Interviewer: The target is bacterial 6-carboxy-5,6,7,8-tetrahydropterin synthase: MYGLKTESSFDAAHFLTDYHGKCENLHGHRWRVVAILATDELQEAGTCKDMVMDFGEFKRILRALTEELDHSFIVEEGSLKPQTMKCLEEEGFTLSVMPFRTTAENLARYFWQRLDEAGVPVMVVEVYETPNNCAIYERGRN

The starting design is an 89-residue minibinder: GRTRITQELKNGSRRTALIEPDDNGNAEAVVIPRRRRGARKLTEEEEEEDEREFEELAEKAIEKFPESVREKAREAFREAMEEYRARRR

Predicted structure:
């Protein structure tokens, strides 16, 4: 099995609904997203011969995905009153609305799914909300 | 000077092109999708129409770049679209 690994970071605020602790308050992280690709076979022809995929292309895709969330407030859909969302938008803040509670685990799955849907042969995504601790989402065994 | 172009497809999904001059007077680009949950599959004709529209959007955005980098930006966008199509096959 052959692999590539790269990472990209973004700065974003969030909170966890119904956490009953400090994370229920609005706060921010420098999120670090590590993506690991894996394939059983390398490309057989063309510019990418003997590669998993073009490393530059891989890096640009991951950077583009993290930049979509960079300097934004990541908000679980339905977690704030509609008037609060409207006021935040009217102030010119960038909101990134998610259909899930914004845990590191759900963000790892989110980036995994976005990479997969972009056609990247992603095996594992790790999301660090702090320097030493990450959540992991990996390709299922089918 | 980076430019972001987002297109809504005929099935409600989206795609974004990022086109950016680099420090060497060249340009780079990438195209990424964002699938709408439950989106139907596009027909071949819809894909061709959406691609023509995306090319028009990209050309309008590239025309705002300095003249010296426009052709490089067009080339980068074409390569990014080819990469995008290849990844989705």

Where do they meet?

Designer: The binder's strands and second helix cover a mostly helical site. The target offers a hydrophobic patch of Ile61, Ala64, Leu65 and Ala118, bordered by charged Glu57, Arg60, Arg63, Glu67, Glu68, Arg114 and Glu117. All structures and binding changes here are computed predictions, not laboratory measurements.

Interviewer: Each variant mutates the parent, the best binder so far. Do Ala29 to Val and Arg34 to Ser, in strand 3, favour binding? Ala29's backbone hydrogen-bonds to target Arg60. Arg34 salt-bridges target Glu68, hydrogen-bonds to Tyr110 and lies against Arg114.

Designer: They are predicted to disfavour it. Both new residues only graze the target. The lost polar bonds probably matter, though either mutation could be responsible.

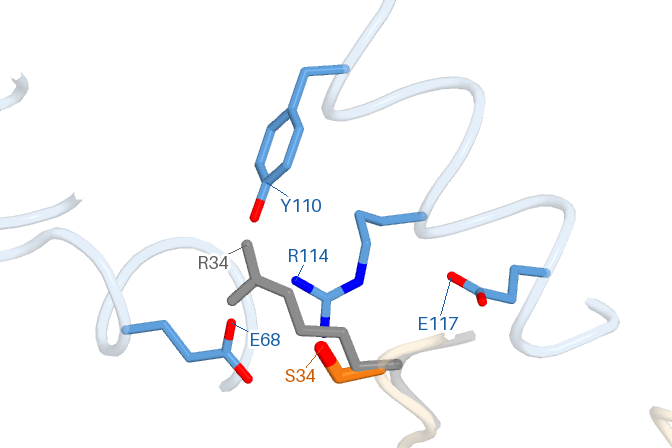
Arg34 to Ser, with the old side chain gray, the new one orange, and target Glu68, Tyr110, Arg114 and Glu117 blue. Each close-up shows one of several predicted models, with close polar atoms joined by dashes; the description keeps to bonds found in a majority of the models.

Interviewer: Would Arg2 to Ser with Pro33 to Leu make a stronger or weaker candidate? Loop residue Arg2 pairs with target Glu67, near Arg63. Pro33, in strand 3, rests on target Glu117 and Ala118, with a backbone hydrogen bond to Arg114.

Designer: Far weaker, the prediction suggests. No reliable bound arrangement emerges, so there are no new contacts to explain why.

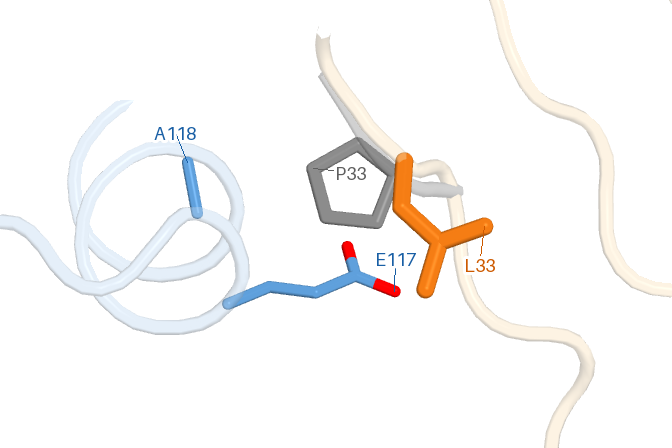
Pro33 to Leu, beside target Glu117 and Ala118.

Interviewer: Categorise Arg4 to Met, in strand 1, where the arginine has no lasting target contact.

Designer: Affinity-enhancing, as modelled, and this becomes the parent. Met4 lies against target Glu67 and Glu68. Its flexible, nonpolar chain may suit their carbon stems, apparently outweighing the loss of binder Arg34's bonds to target Glu68 and Tyr110.

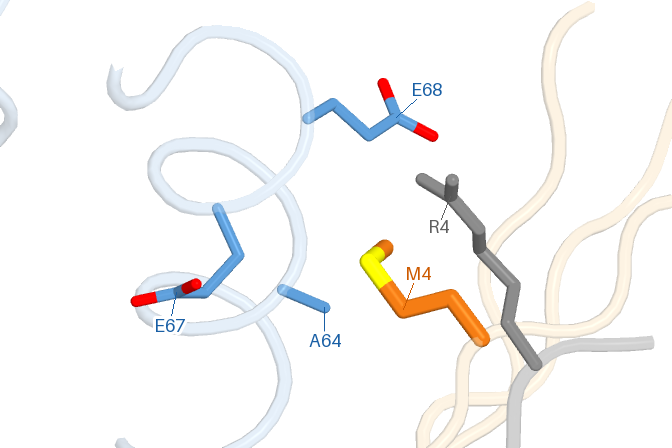
Arg4 to Met, beside target Ala64, Glu67 and Glu68.

Interviewer: Are Glu20 to Lys and Arg34 to Lys likely to make the binder stickier? Glu20, in strand 2, salt-bridges target Arg63, while Arg34 still leans on target Arg114.

Designer: No, it is predicted to be less sticky. Lys34 keeps that contact, but Lys20 loses its partner, and binder Met4 leaves target Glu67. Putting a positive charge opposite target Arg63 is the likely problem.

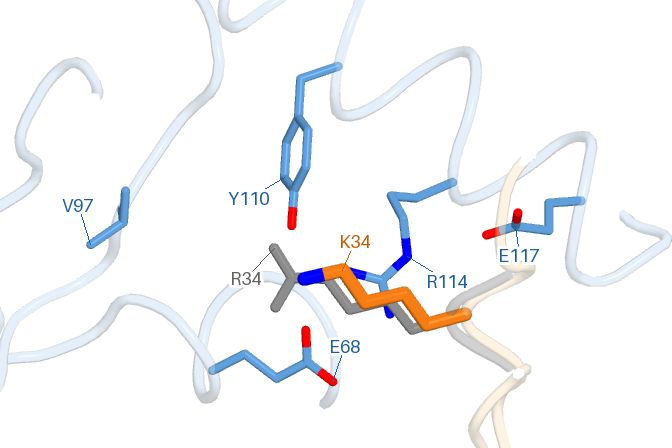
Arg34 to Lys, near target Glu68, Tyr110, Arg114 and Glu117.

Interviewer: Now Arg34 to Lys, beside target Arg114, comes with Arg37 to Pro, at a loop position with no stable contact. True or false: this variant binds less tightly than the parent.

Designer: False; it is predicted to bind more tightly, and both mutations carry forward. Lys34 still meets target Arg114, and Pro37 gains no partner. Proline may stiffen the loop, but the contacts don't explain the gain or separate the two mutations.

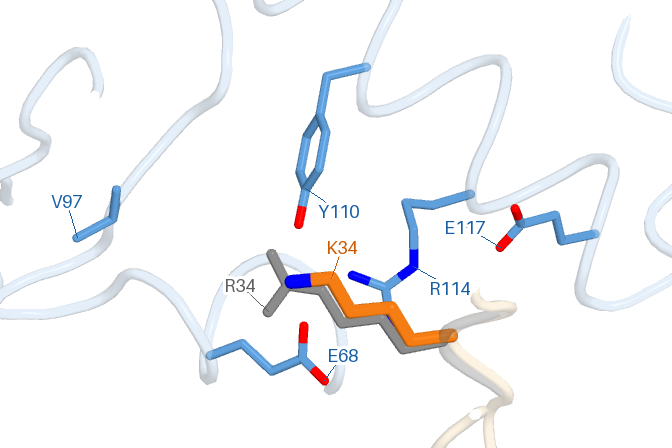
Arg34 to Lys, near target Glu68, Tyr110, Arg114 and Glu117.

Interviewer: Does Pro33 to Leu with Glu83 to Leu favour binding? Pro33 meets target Arg114, Glu117 and Ala118. Glu83, in helix 2, salt-bridges target Arg60 and touches the like-charged Glu57.

Designer: It strongly disfavours predicted binding. Leu33 only brushes target Glu117, without the backbone bond. Leu83 keeps only target Glu57, and binder Met4 loses its packing. Proline's compact ring may be what seats the strand, though the lost salt bridge could contribute.

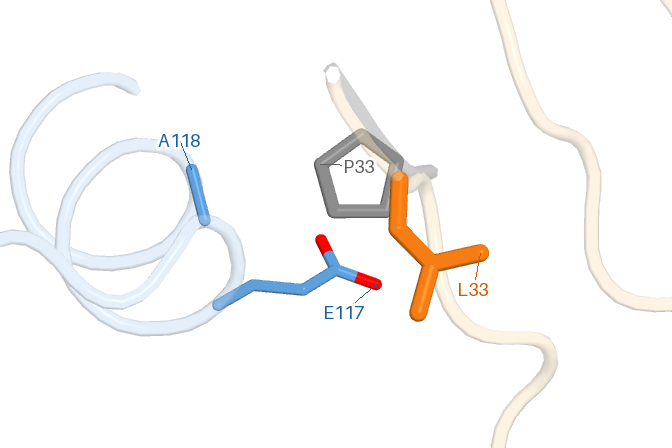
Pro33 to Leu, beside target Glu117 and Ala118.

Interviewer: Stronger or weaker with Glu28 to Trp and Lys34 to His? These strand 3 residues touch target Arg60 and Arg114, respectively.

Designer: Much weaker, it seems from the modelling, which cannot place the binder with confidence. Rigid rings may fit poorly where flexible chains sit, but neither mutation can be singled out.

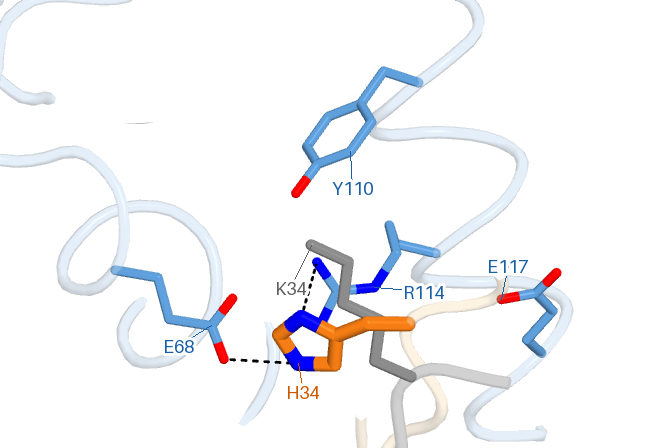
Lys34 to His, near target Glu68, Tyr110, Arg114 and Glu117.

Interviewer: Categorise Met4 to Phe with Ala29 to Trp. Met4 covers target Glu67 and Glu68, and Ala29 makes its backbone bond to target Arg60.

Designer: Sharply affinity-reducing, by prediction. Phe4 retains only target Glu67, and Trp29 scarcely reaches target Arg60. As with valine, a larger residue at binder position 29 accompanies loss of the backbone bond, so bulk there may shift the strand.

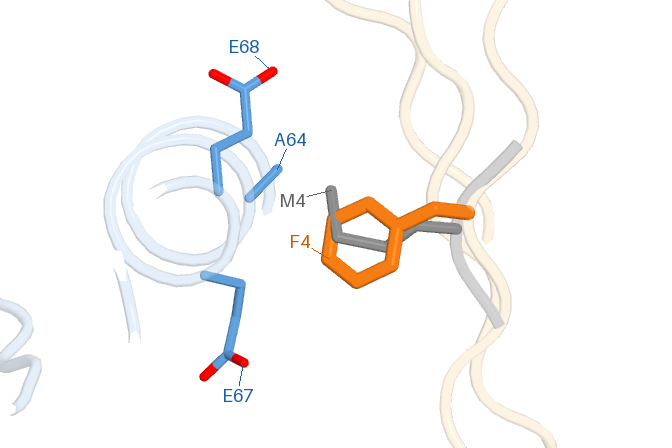
Met4 to Phe, beside target Ala64, Glu67 and Glu68.

Interviewer: Is Glu83 to Asn alone likely to make it stickier? The glutamate touches target Glu57 and pairs with Arg60.

Designer: No, predicted binding is about unchanged. Asn83 still touches target Glu57. Target Arg60 now pairs with binder Glu28 and loses its bond to binder Ala29. Binder Thr16 hydrogen-bonds to target Glu68, and binder Leu18 reaches target Arg63. These exchanges, with less charge repulsion, plausibly balance out. The parent stays.

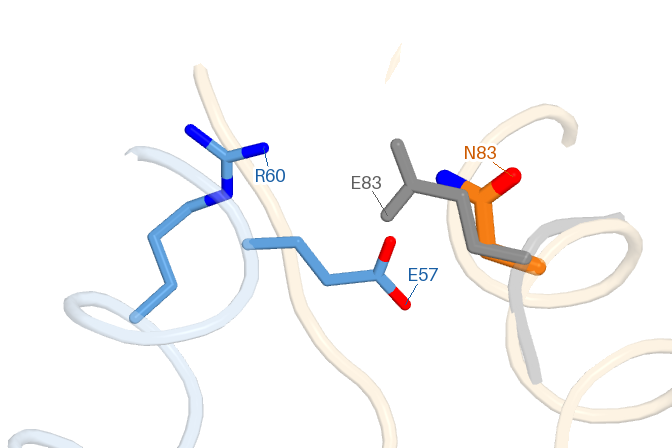
Glu83 to Asn, beside target Glu57 and Arg60.

Interviewer: True or false: Val30 to Trp with Pro33 to Thr loosens binding. Val30, in strand 3, sits against target Arg60 and Ile61, and Pro33 against target Glu117 and Ala118.

Designer: True; computed binding is far weaker, with no dependable placement. Tryptophan may be too large to fit against the target helix, and losing the proline may again hurt.

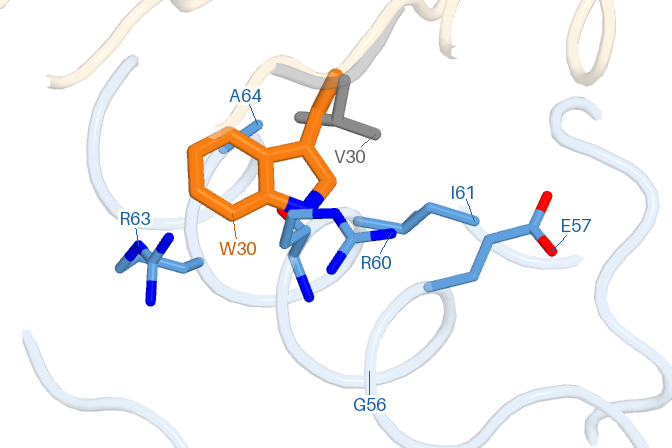
Val30 to Trp, overlaid on the parent's pose, near target Glu57, Arg60, Ile61, Arg63 and Ala64.

Interviewer: Do Thr16 to Ser and Glu53 to Lys favour binding? Thr16, in strand 2, grazes target Glu68, while Glu53, in helix 1, has no consistent target partner.

Designer: They favour it in the prediction, and both join the parent. Their own contacts are unchanged, but binder Arg2, Met4 and Leu18 gain packing against target Glu67, Ala64 and Arg63, respectively. The sheet may settle closer, though which mutation helps is unclear.

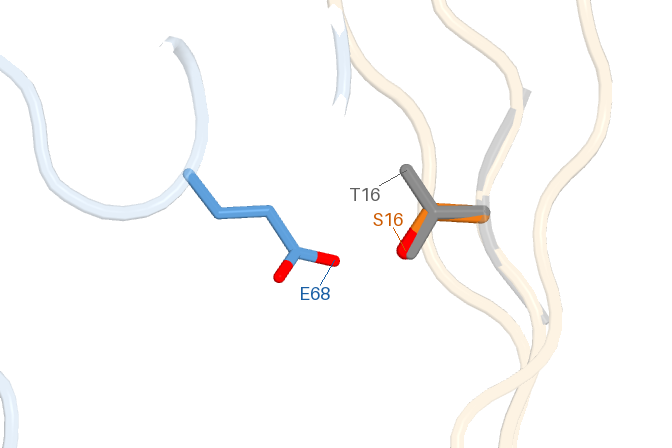
Thr16 to Ser, beside target Glu68.

Interviewer: Would Arg87 to His, in helix 2, be stronger or weaker? Arg87 salt-bridges target Glu57, lies across Ile61 and Ala118, and hydrogen-bonds to Ala118's backbone.

Designer: Far weaker, as predicted. His87 merely skims target Glu57, and binder Glu83 loses its contacts too. New polar bonds elsewhere don't compensate. Histidine probably lacks the reach and steady positive charge to link both target helices.

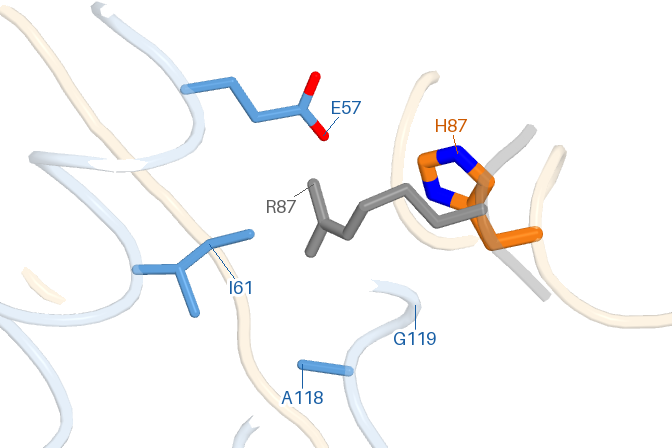
Arg87 to His, near target Glu57, Ile61, Ala118 and Gly119.

Interviewer: Categorise Glu82 to Ala with Glu83 to Asn, in helix 2. Only Glu83 steadily touches the target, at Glu57 and Arg60.

Designer: Affinity-neutral, as computed, so neither is kept. Ala82 gains no contact, and Asn83 stays against target Glu57. Target Arg60 again loses binder Ala29's bond but pairs with binder Glu28, which may compensate.

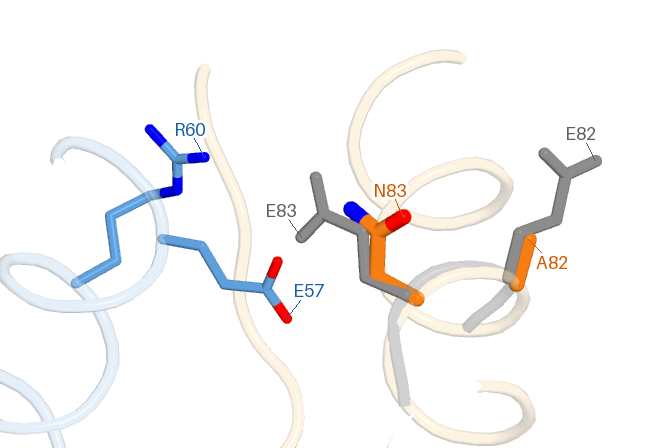
Glu83 to Asn and Glu82 to Ala, with target Glu57 and Arg60.

Interviewer: Is it stickier with Glu44 to Pro in helix 1 and Arg78 to Ala in helix 2? Neither original residue holds a target contact.

Designer: No, expected binding is much the same, and the parent stands. The replacements don't engage the target either, which probably explains the tolerance.

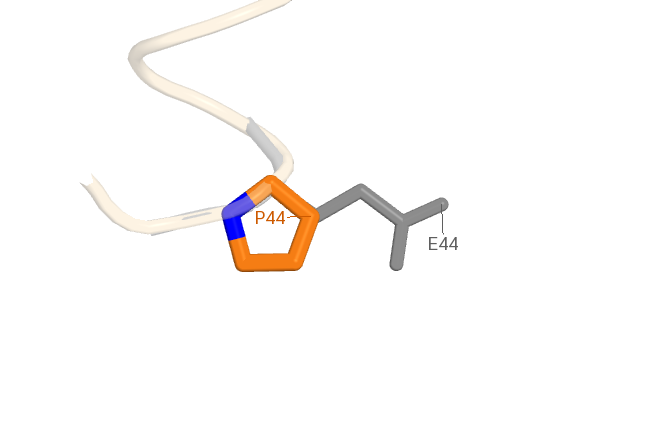
Glu44 to Pro, with no target residue near enough to draw.

Interviewer: True or false: Thr43 to Ser with Glu83 to Asn binds less tightly. Loop residue Thr43 has no regular target partner, and Glu83 meets target Glu57 and Arg60.

Designer: False; modelled binding is roughly equal, and neither carries forward. Ser43 stays uninvolved and Asn83 touches target Glu57. Target Arg60 makes the same apparently even trade, gaining binder Glu28 while losing its bonds to binder positions 29 and 83.

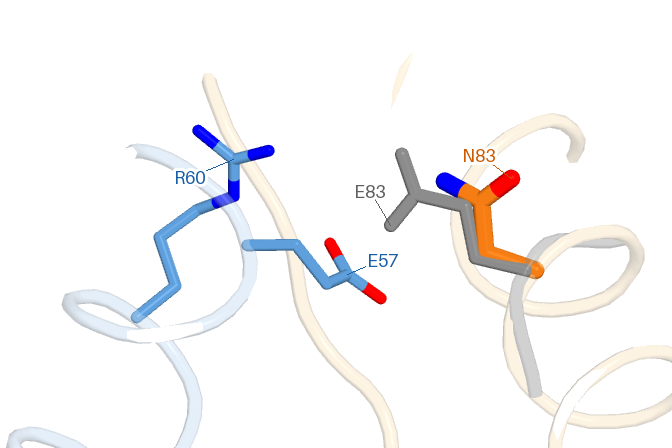
Glu83 to Asn, beside target Glu57 and Arg60.

Interviewer: Do Glu20 to Leu and Ile32 to Met favour binding? Glu20 pairs with target Arg63. Ile32, in strand 3, nestles among target Ile61, Ala64, Leu65 and Glu68.

Designer: They heavily disfavour it in the prediction. Leu20 touches target Arg63 without a salt bridge, Met32 keeps only target Ala64, and binder Met4 and Leu18 lose some packing. Branched isoleucine probably fills the patch better, though the missing charge may also count.

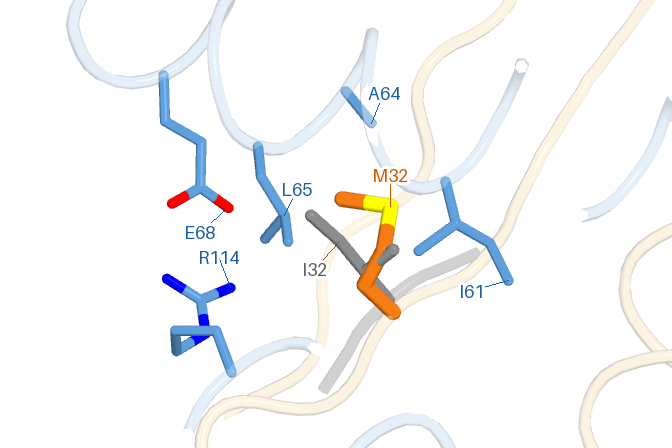
Ile32 to Met, among target Ile61, Ala64, Leu65, Glu68 and Arg114.

Interviewer: Which design is best overall?

Designer: The one carrying Arg4 to Met, Thr16 to Ser, Arg34 to Lys, Arg37 to Pro and Glu53 to Lys. Its interface is confidently modelled, and its predicted binding is far better than the starting design's: GRTMITQELKNGSRRSALIEPDDNGNAEAVVIPKRRPGARKLTEEEEEEDERKFEELAEKAIEKFPESVREKAREAFREAMEEYRARRR

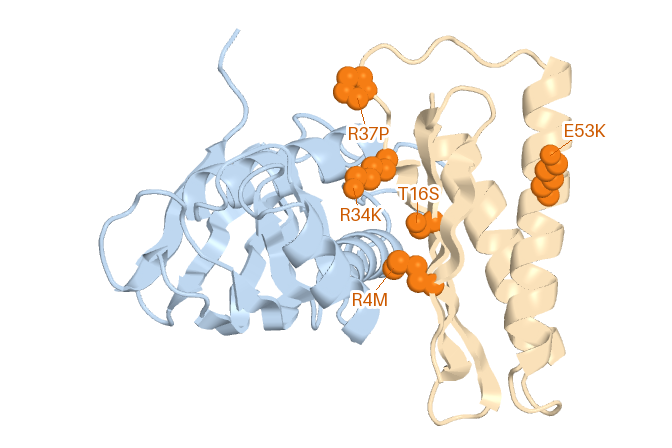
The final complex, with the target pale blue, the binder pale orange and the mutated side chains as orange spheres.

Interviewer: What does this target want from a binder?

Designer: The predictions favour a closely fitted nonpolar centre: binder Val30 and Ile32 over target Ile61, Ala64 and Leu65, with binder Met4 and Leu18 alongside. Small Ala29 and rigid Pro33 supply the binder's backbone bonds to target Arg60 and Arg114.

At the rim they favour complementary charges, most clearly the binder's long Arg87 reaching target Glu57, along with binder Glu20 facing target Arg63 and binder Arg2 facing target Glu67. Binder position 34 accommodates lysine, and position 83 takes glutamate or asparagine.

They argue against shortening Arg87 to histidine. They also caution against aromatic bulk at binder positions 28 to 30, replacing Pro33 or Ile32, and removing Glu20's negative charge, although those lessons all come from paired mutations.